How does a small helical protein hold a surface where oily side chains lie among charged groups and exposed backbone? It must cover the nonpolar parts without stranding polar atoms that water would otherwise satisfy. The target here is a YopX protein domain-containing protein from unclassified Caudoviricetes, and the binder is a 66-residue minibinder. Nothing was tested at the bench, so all structures and effects on binding are model predictions.

Target sequence: MSMEIKFEFIWQTEKTTVKQVLTLDDIIGTVAHPLQRGKNMPLVAKRQFTGLKDKYGVDIYEGDIVSQFVEYNDTQYFDGGYESSESCEFEYRGVVSITASKGAVINKAKKRDTIACDDLWVKAYTTNVRGCRAKVIGNVLETPELIN

Starting binder: NNSLSESQKAKIEEAMRVLSERLEVLNRLEEALKASGSPSAAEERGEVQQNIKIIRDLLDALDAMQ

The two are predicted to dock like this:
Amino acid sequence: MSMEIKFEFIWQTEKTTVKQVLTLDDIIGTVAHPLQRGKNMPLVAKRQFTGLKDKYGVDIYEGDIVSQFVEYNDTQYFDGGYESSESCEFEYRGVVSITASKGAVINKAKKRDTIACDDLWVKAYTTNVRGCRAKVIGNVLETPELIN
Amino acid sequence: NNSLSESQKAKIEEAMRVLSERLEVLNRLEEALKASGSPSAAEERGEVQQNIKIIRDLLDALDAMQ
């Protein structure tokens, strides 16, 4: 599948944030113009589009903070053909990174068991972003407290 | 990279060529401003240096897609 290539540029002062998404065609067309808007509006981020949308259709960018729920059934089998099944759900939260080898991943992740221990966050392994299960809840520039 | 179409690969290469040409122009401008030594040239040089960094970062990102 073809991946759309674009970047979100963010300029920011203490009171003003300006965001602009540029495609490759846009970047080629603006090369003759400075991308830095001068000292009074510094460029603070250039965030690559992951190629993925979250479950609500929101584009997922590098540096986004996502919440991703993973559900599965824990099925146990007993003698006599009896079986028991229980639903398990974890929430992962972390920062989206783009890697050459794995594509978009949730880095610096933490997770909680939403059923058994919904108030306890523990460190988690890096995991792939799954757009259909992810929700963008912020980003490291504007809402860094969501990762603490 | 294996997911890129031939059209996308060509567009990345065109973007990298255009950005590289712009980078060469900016590098020459930065050197001229350095040689000037006036206060206004020093301020403009700072802005040029920031744009050089942005273009290099973009070139690195595009190169990594290939």

Each step modifies the template, meaning the best design so far. Substitutions are always in the binder, and target residues are marked as such.

## Step 1: The second helix

What follows from E47R+I54V+D57P? I54 packs on target L35 and L43, while E47 grazes target G38 and K39, and D57 grazes target K46.

Predicted affinity is much lower. V54 keeps its partners and adds target F9, but L58 loses target K46. Proline lacks a backbone NH and probably disturbs the helix.

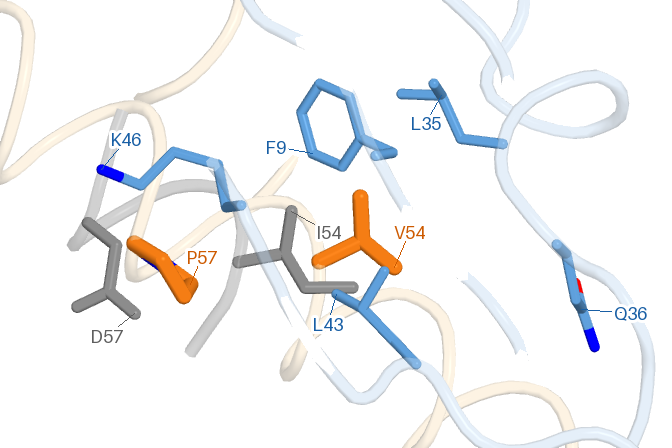
I54V and D57P near target F9, L35, L43 and K46, with old side chains gray, new ones orange and target residues blue. Here and below, any dashes link polar atoms that lie close in one sampled model; only those that persist from model to model count as bonds in the text.

## Step 2: Around target F7

How does L58A+L62N+M65Y fare? All three original residues touch target F7; L58 also meets target F9 and K46, and M65 target I5 and Q48.

It ranks far lower, and the model cannot place it reliably. Trading leucines for a small and a polar residue plausibly strips cover from the aromatic patch.

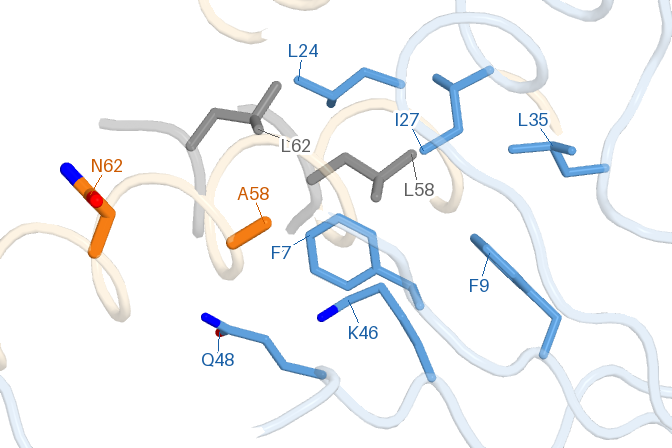
L58A and L62N, overlaid on the template pose, near target F7, F9 and K46.

## Step 3: Changing charges

What does A35K+E47N+A61D do? A35 has no steady partner, E47 brushes target G38 and K39, and A61 rests on target F7.

Predicted affinity increases, and this becomes the template. D61 retains target F7 and forms a salt bridge with target K46, the likeliest benefit, since K35 and N47 gain no contacts. Elsewhere, A15 gains target L24 and R22 bonds to the backbone of target I27, while L62 leaves target F7.

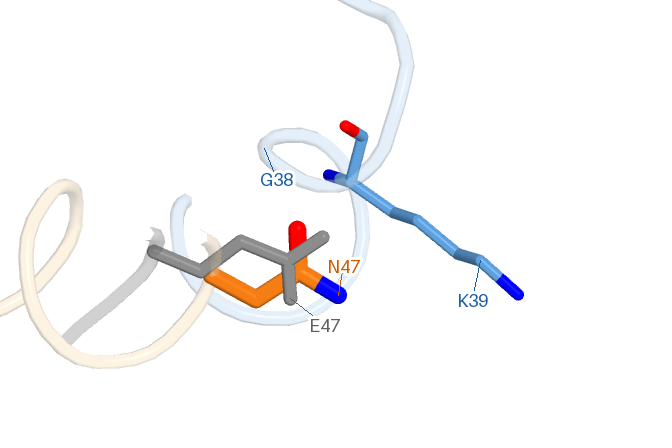
E47N beside target G38 and K39.

## Step 4: Related side chains

What about R22K+I54L+L58V+D61Q? R22 hydrogen-bonds to the backbone of target I27 and I28. I54 touches target L43, L58 touches target F7, F9, I27 and K46, and D61 pairs with target K46.

The modelled interface deteriorates sharply. L54 gains packing, but K22 loses the backbone bonds, V58 loses target F7 and I27, and Q61 offers hydrogen bonds in place of the salt bridge. These losses probably outweigh the gain.

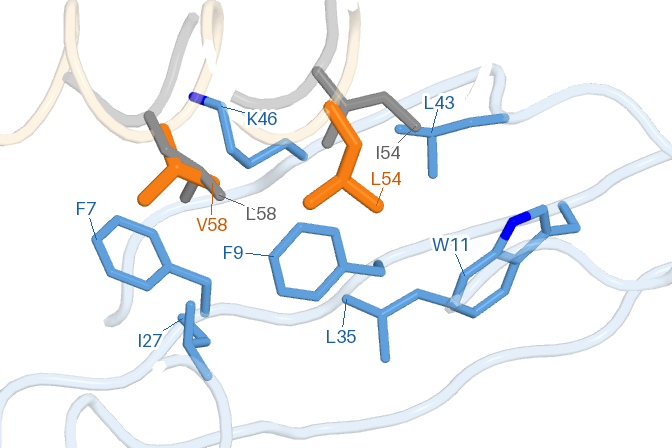
L58V and I54L among target F7, F9, I27, L35 and L43.

## Step 5: The first helix

How does A15H+L19I+R22W compare? A15 lies against target L24, L19 against target I27, and R22 bonds to the nearby target backbone.

It scores far below the template. H15 hydrogen-bonds to target D25, I19 shifts to target I28, and W22 meets target A32 without the backbone bonds. Added bulk may unseat the helices, as L58 also loses target F9 and K46.

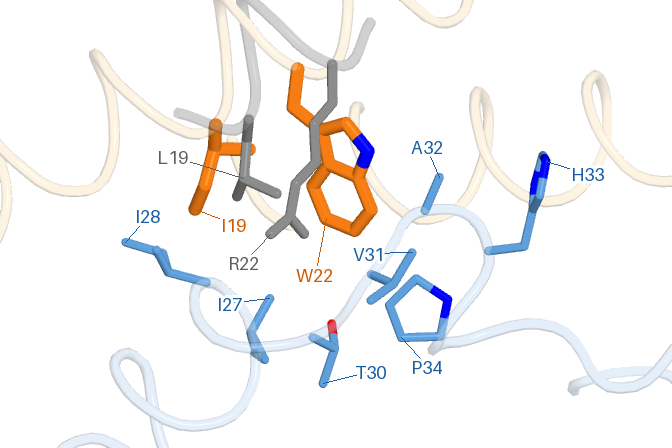
R22W and L19I near target I27, I28 and A32.

## Step 6: Polar positions

What comes of N2S+Q8T+R56K? Only Q8 has steady partners, touching target S2 and hydrogen-bonding to the backbone of target M3.

Predicted affinity is about the same, so the template stays. T8 packs on target I5, perhaps offsetting the lost bond, while S2 and K56 of the binder have no steady contacts.

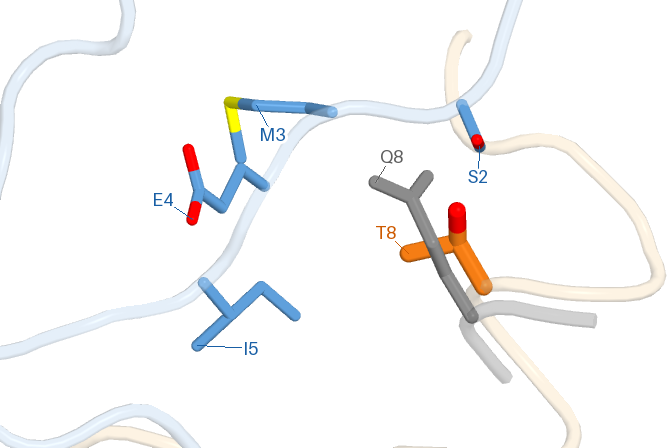
Q8T near target S2, M3 and I5.

## Step 7: Both helices

What happens with A15V+E43S+L58R+L62V? A15 and L62 touch target L24, E43 skims target K39, and L58 sits against target F7, F9, I27 and K46.

Predicted affinity falls steeply, with no dependable pose. Arginine at 58 is a likely culprit, bringing positive charge into an oily patch beside target K46.

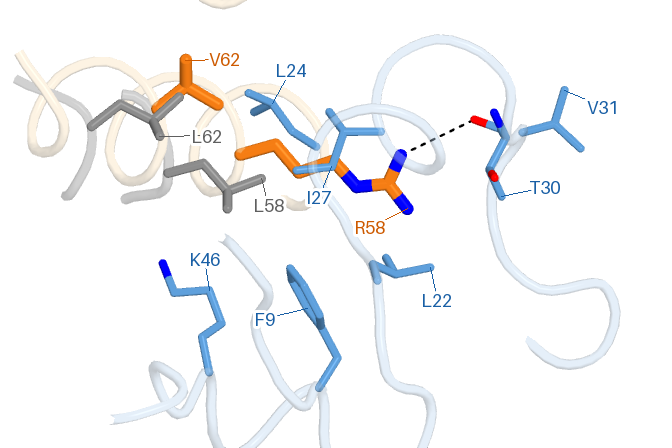
L58R and L62V near target F9, L24, I27 and K46.

## Step 8: Charged residues and a neighbor

Where does K11R+I12F+R22L+D61M rank? K11 and D61 form salt bridges with target D25 and K46, I12 touches target I5, and R22 bonds to target backbone.

It ranks far lower, and its placement is uncertain. Leucine and methionine cannot reproduce those polar interactions, and phenylalanine may crowd position 12.

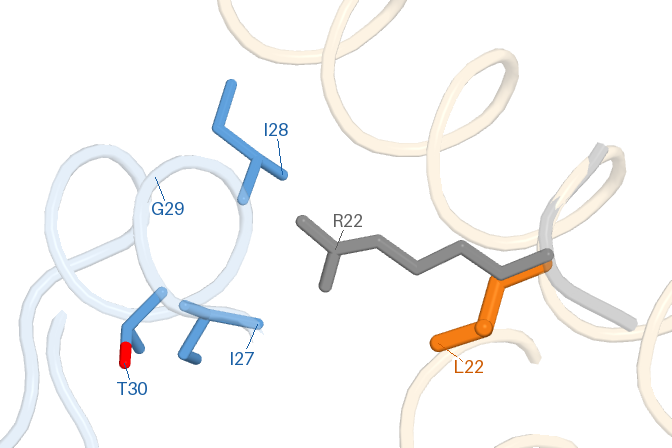
R22L, overlaid on the template pose, near target I27 and I28.

## Step 9: The chain ends

What is the effect of S5G+Q8G+K11R+M65D? S5 and Q8 contact target S2, K11 pairs with target D25, and M65 covers target I5, F7 and Q48.

The modelled interface deteriorates greatly and the binder shifts. R11 meets target I5 instead of D25, and D65 bonds to target Q48 and touches target I98 but leaves the old oily partners. Glycine may also loosen the first helix.

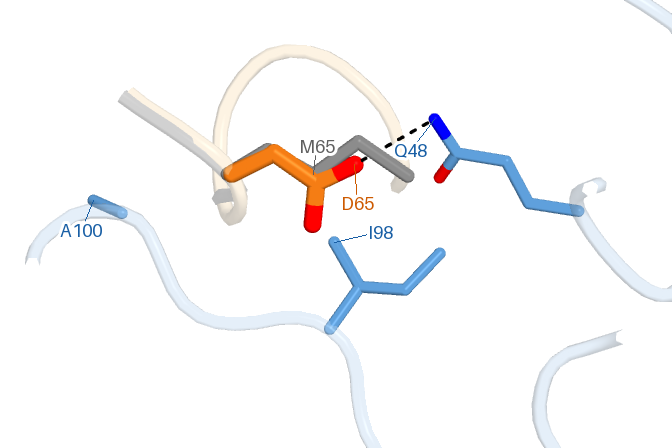
M65D near target Q48 and I98, with the old binder overlaid on the new pose.

## Step 10: Around target I5

How does Q8T+I12L+Q50K+M65F fare? Q8 contacts target S2 and M3, I12 and M65 share target I5, and Q50 bonds to the backbone of target G38.

It scores above the template and replaces it. T8, L12 and F65 all pack on target I5, with L12 also reaching target L24 and F65 target M3. K50 meets target Q36, and N51 gains a backbone bond to target L35, though R22 loses its bond to target I27. Fuller nonpolar packing probably helps; Q8T was already part of neutral step 6, suggesting the gain needs the other substitutions.

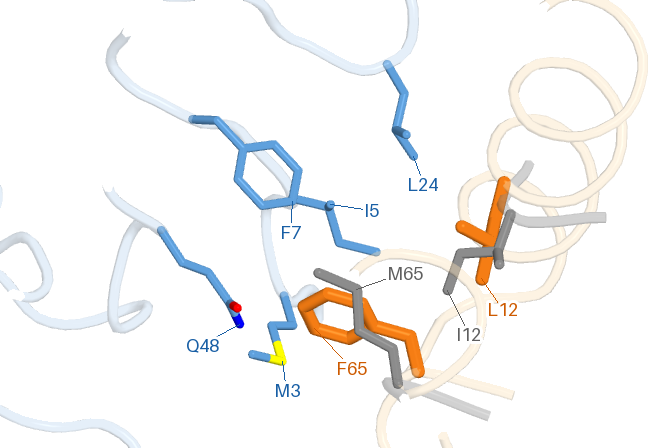
M65F and I12L around target M3, I5, F7 and L24.

## Step 11: Along the second helix

What does K50L+L58A+D61G+F65E do? K50 touches target Q36, L58 and D61 touch target F7, D61 pairs with target K46, and F65 covers target M3, I5 and Q48.

Predicted affinity is far lower, and no convincing pose emerges. Removing nonpolar bulk and a salt bridge together probably leaves this helix little grip.

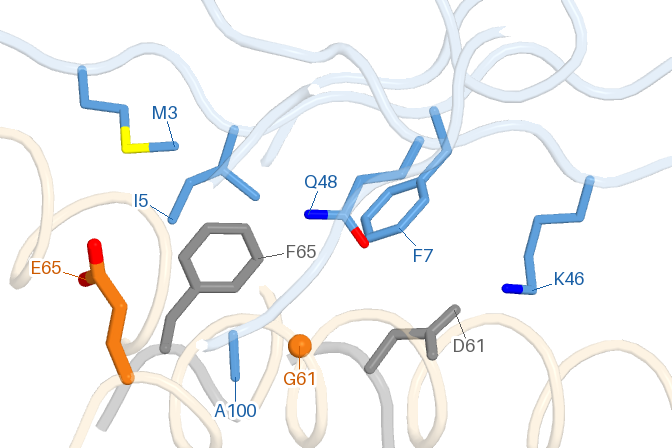
F65E and D61G, overlaid on the template pose, near target I5, F7 and K46.

## Step 12: Redistributing charge

What about T8E+K11L+E43Q? T8 rests on target I5, while K11 and E43 form salt bridges with target D25 and K39.

The variant ranks much lower. L11 adds packing on target I28, but the salt bridges vanish and E8 only brushes target M3. Extra oily contact apparently cannot cover these losses.

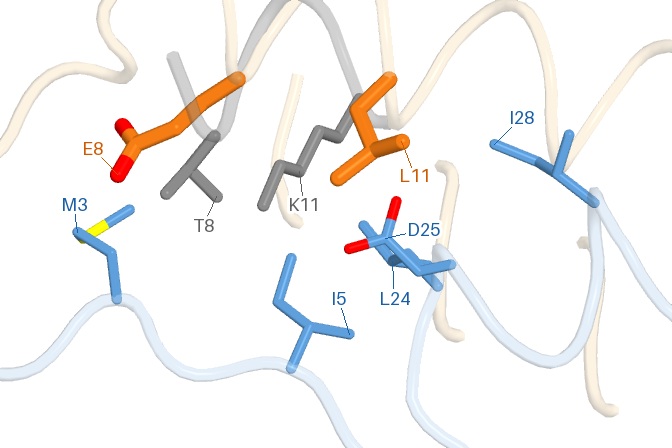
K11L and T8E near target I5, L24, D25 and I28.

## Step 13: Mid-helix positions

How does A15S+V18E+K50R+N51T compare? A15 packs on target I27 and I28, which V18 grazes. K50 touches target Q36, and N51 bonds to the backbone of target L35 and Q36.

Predicted affinity decreases. S15 and E18 put polar groups against target I28, and R50 adds target K39, a like charge. T51 loses the backbone bonds, which may matter too.

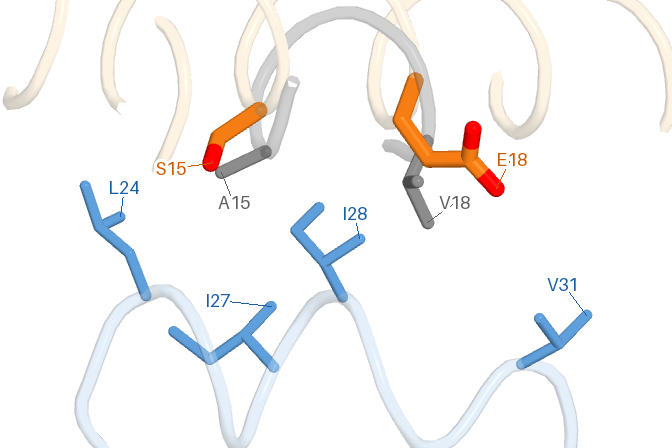
A15S and V18E near target L24, I27 and I28.

## Step 14: Side-chain size

What follows from A15L+N47H+D61Y? A15 faces target I27 and I28, N47 skims target G38 and K39, and D61 pairs with target K46.

It scores well below the template, by a large margin, without a trustworthy pose. Leucine may not fit at 15, and tyrosine cannot supply the negative charge at 61.

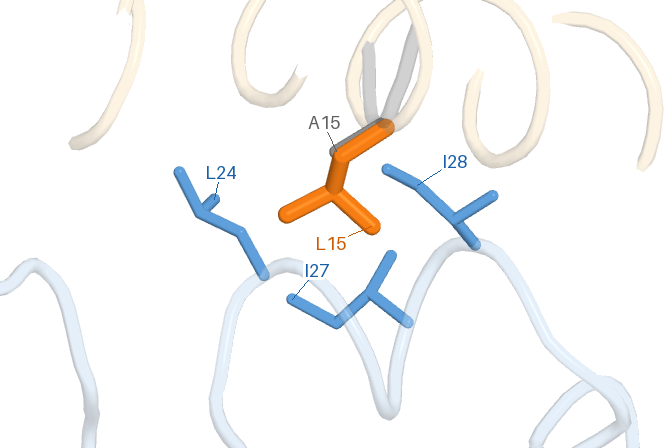
A15L, overlaid on the template pose, near target L24, I27 and I28.

## Step 15: Two acids and a valine

What happens with V18I+E43A+D57H? V18 lightly touches target I27 and I28, while E43 and D57 pair with target K39 and K46.

The modelled interface deteriorates and the pose moves. I18 packs on target I28, but the salt bridges from 43 and 57 disappear, and D61 approaches target E62. Poorer charge matching is the likely cost.

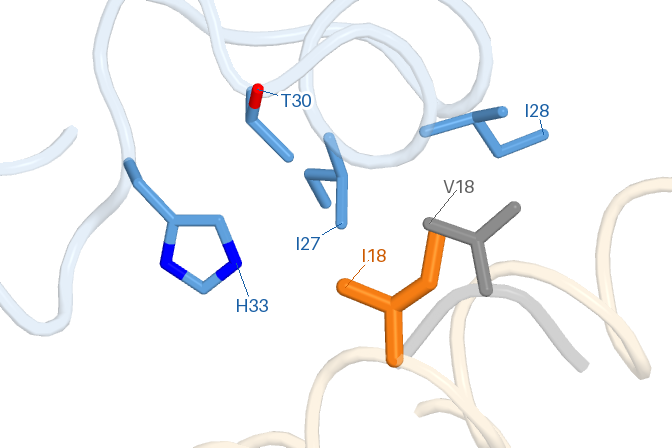
V18I near target I27 and I28.

## Step 16: Aromatic rings

Where does K11Y+L12V+D57Y+L58F rank? K11 and D57 pair with target D25 and K46, L12 touches target I5 and L24, and L58 touches target F7.

It ranks far lower, with no reliable placement. The tyrosines cannot form salt bridges, and the rings may crowd the interface.

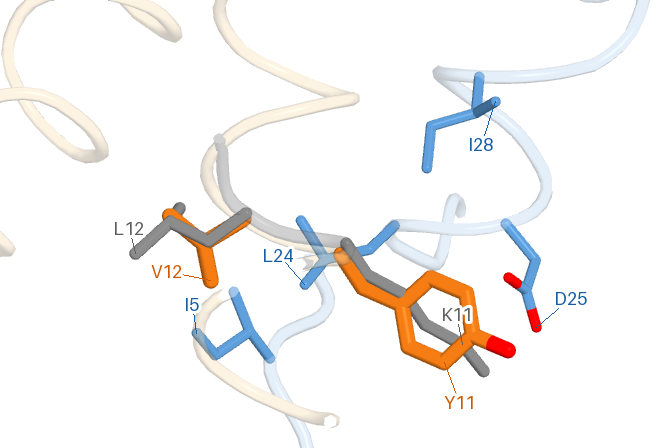
K11Y and L12V, overlaid on the template pose, near target I5, L24 and D25.

## Step 17: Shape and charge

What does L4I+K11M+R22G+L58I do? L4 touches target M3 and I5, K11 pairs with target D25, R22 now bonds to the backbone of target A32, and L58 meets target F7.

Predicted affinity decreases sharply. I4 makes only glancing contact, M11 lacks the salt bridge, G22 has no steady partner, and I58 trades target F7 for F9 and K46. The losses probably add up.

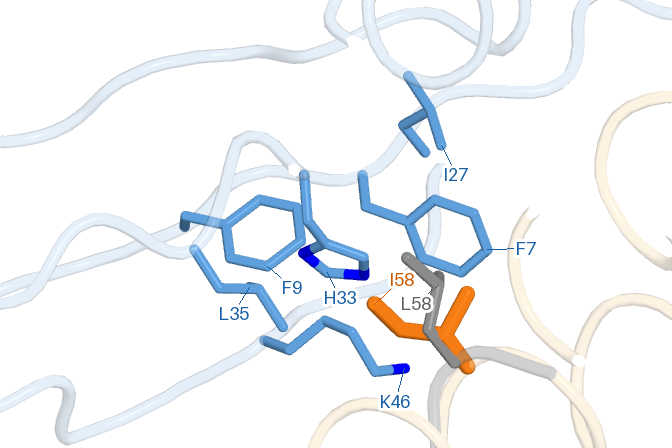
L58I near target F7, F9 and K46.

## Step 18: Larger residues

How does S5M+L19W+F65Y fare? S5 has no steady partner, L19 packs on target I27, and F65 covers target M3, I5 and Q48.

It scores far below the template and cannot be placed with confidence. Tryptophan may be too large, or the tyrosine hydroxyl poorly accommodated, but no contacts are available to decide.

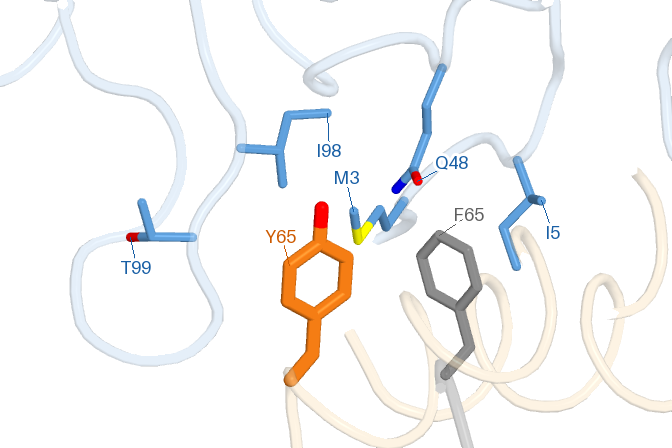
F65Y, overlaid on the template pose, near target M3, I5 and Q48.

## What this target wants

The best design comes from step 10 and carries Q8T+I12L+A35K+E47N+Q50K+A61D+M65F. It ranks far higher than the start, with a confidently predicted interface.

Final binder: NNSLSESTKAKLEEAMRVLSERLEVLNRLEEALKKSGSPSAAEERGNVQKNIKIIRDLLDDLDAFQ

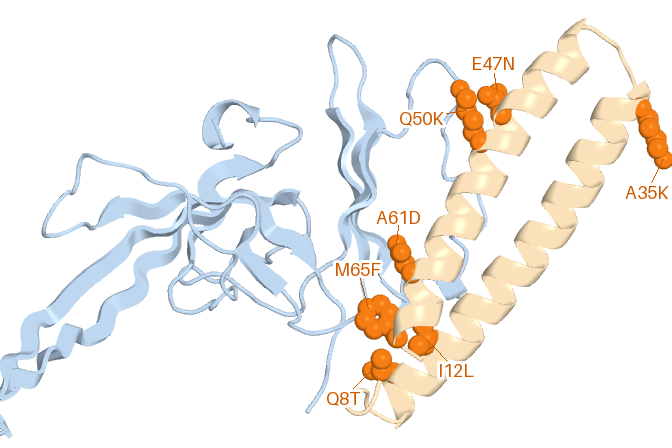
The final complex, with the target pale blue, the binder pale orange and side chains that differ from the start as orange spheres.

Because substitutions always come in groups, individual preferences remain inferences. The predictions favor a nonpolar center: L4, T8, L12 and F65 around target I5, L58 and L62 on target F7, and I54 on target L35 and L43. A small A15 and an aliphatic L19 suit target I27.

Around that center, they favor matched charges, with K11 opposite target D25, E43 opposite target K39, and D57 and D61 opposite target K46. R22 and N51 supply hydrogen bonds to the target backbone. The predictions argue against removing these polar partners, enlarging position 15, replacing L58, placing an acid or tyrosine at 65, and putting proline or glycine within the helices.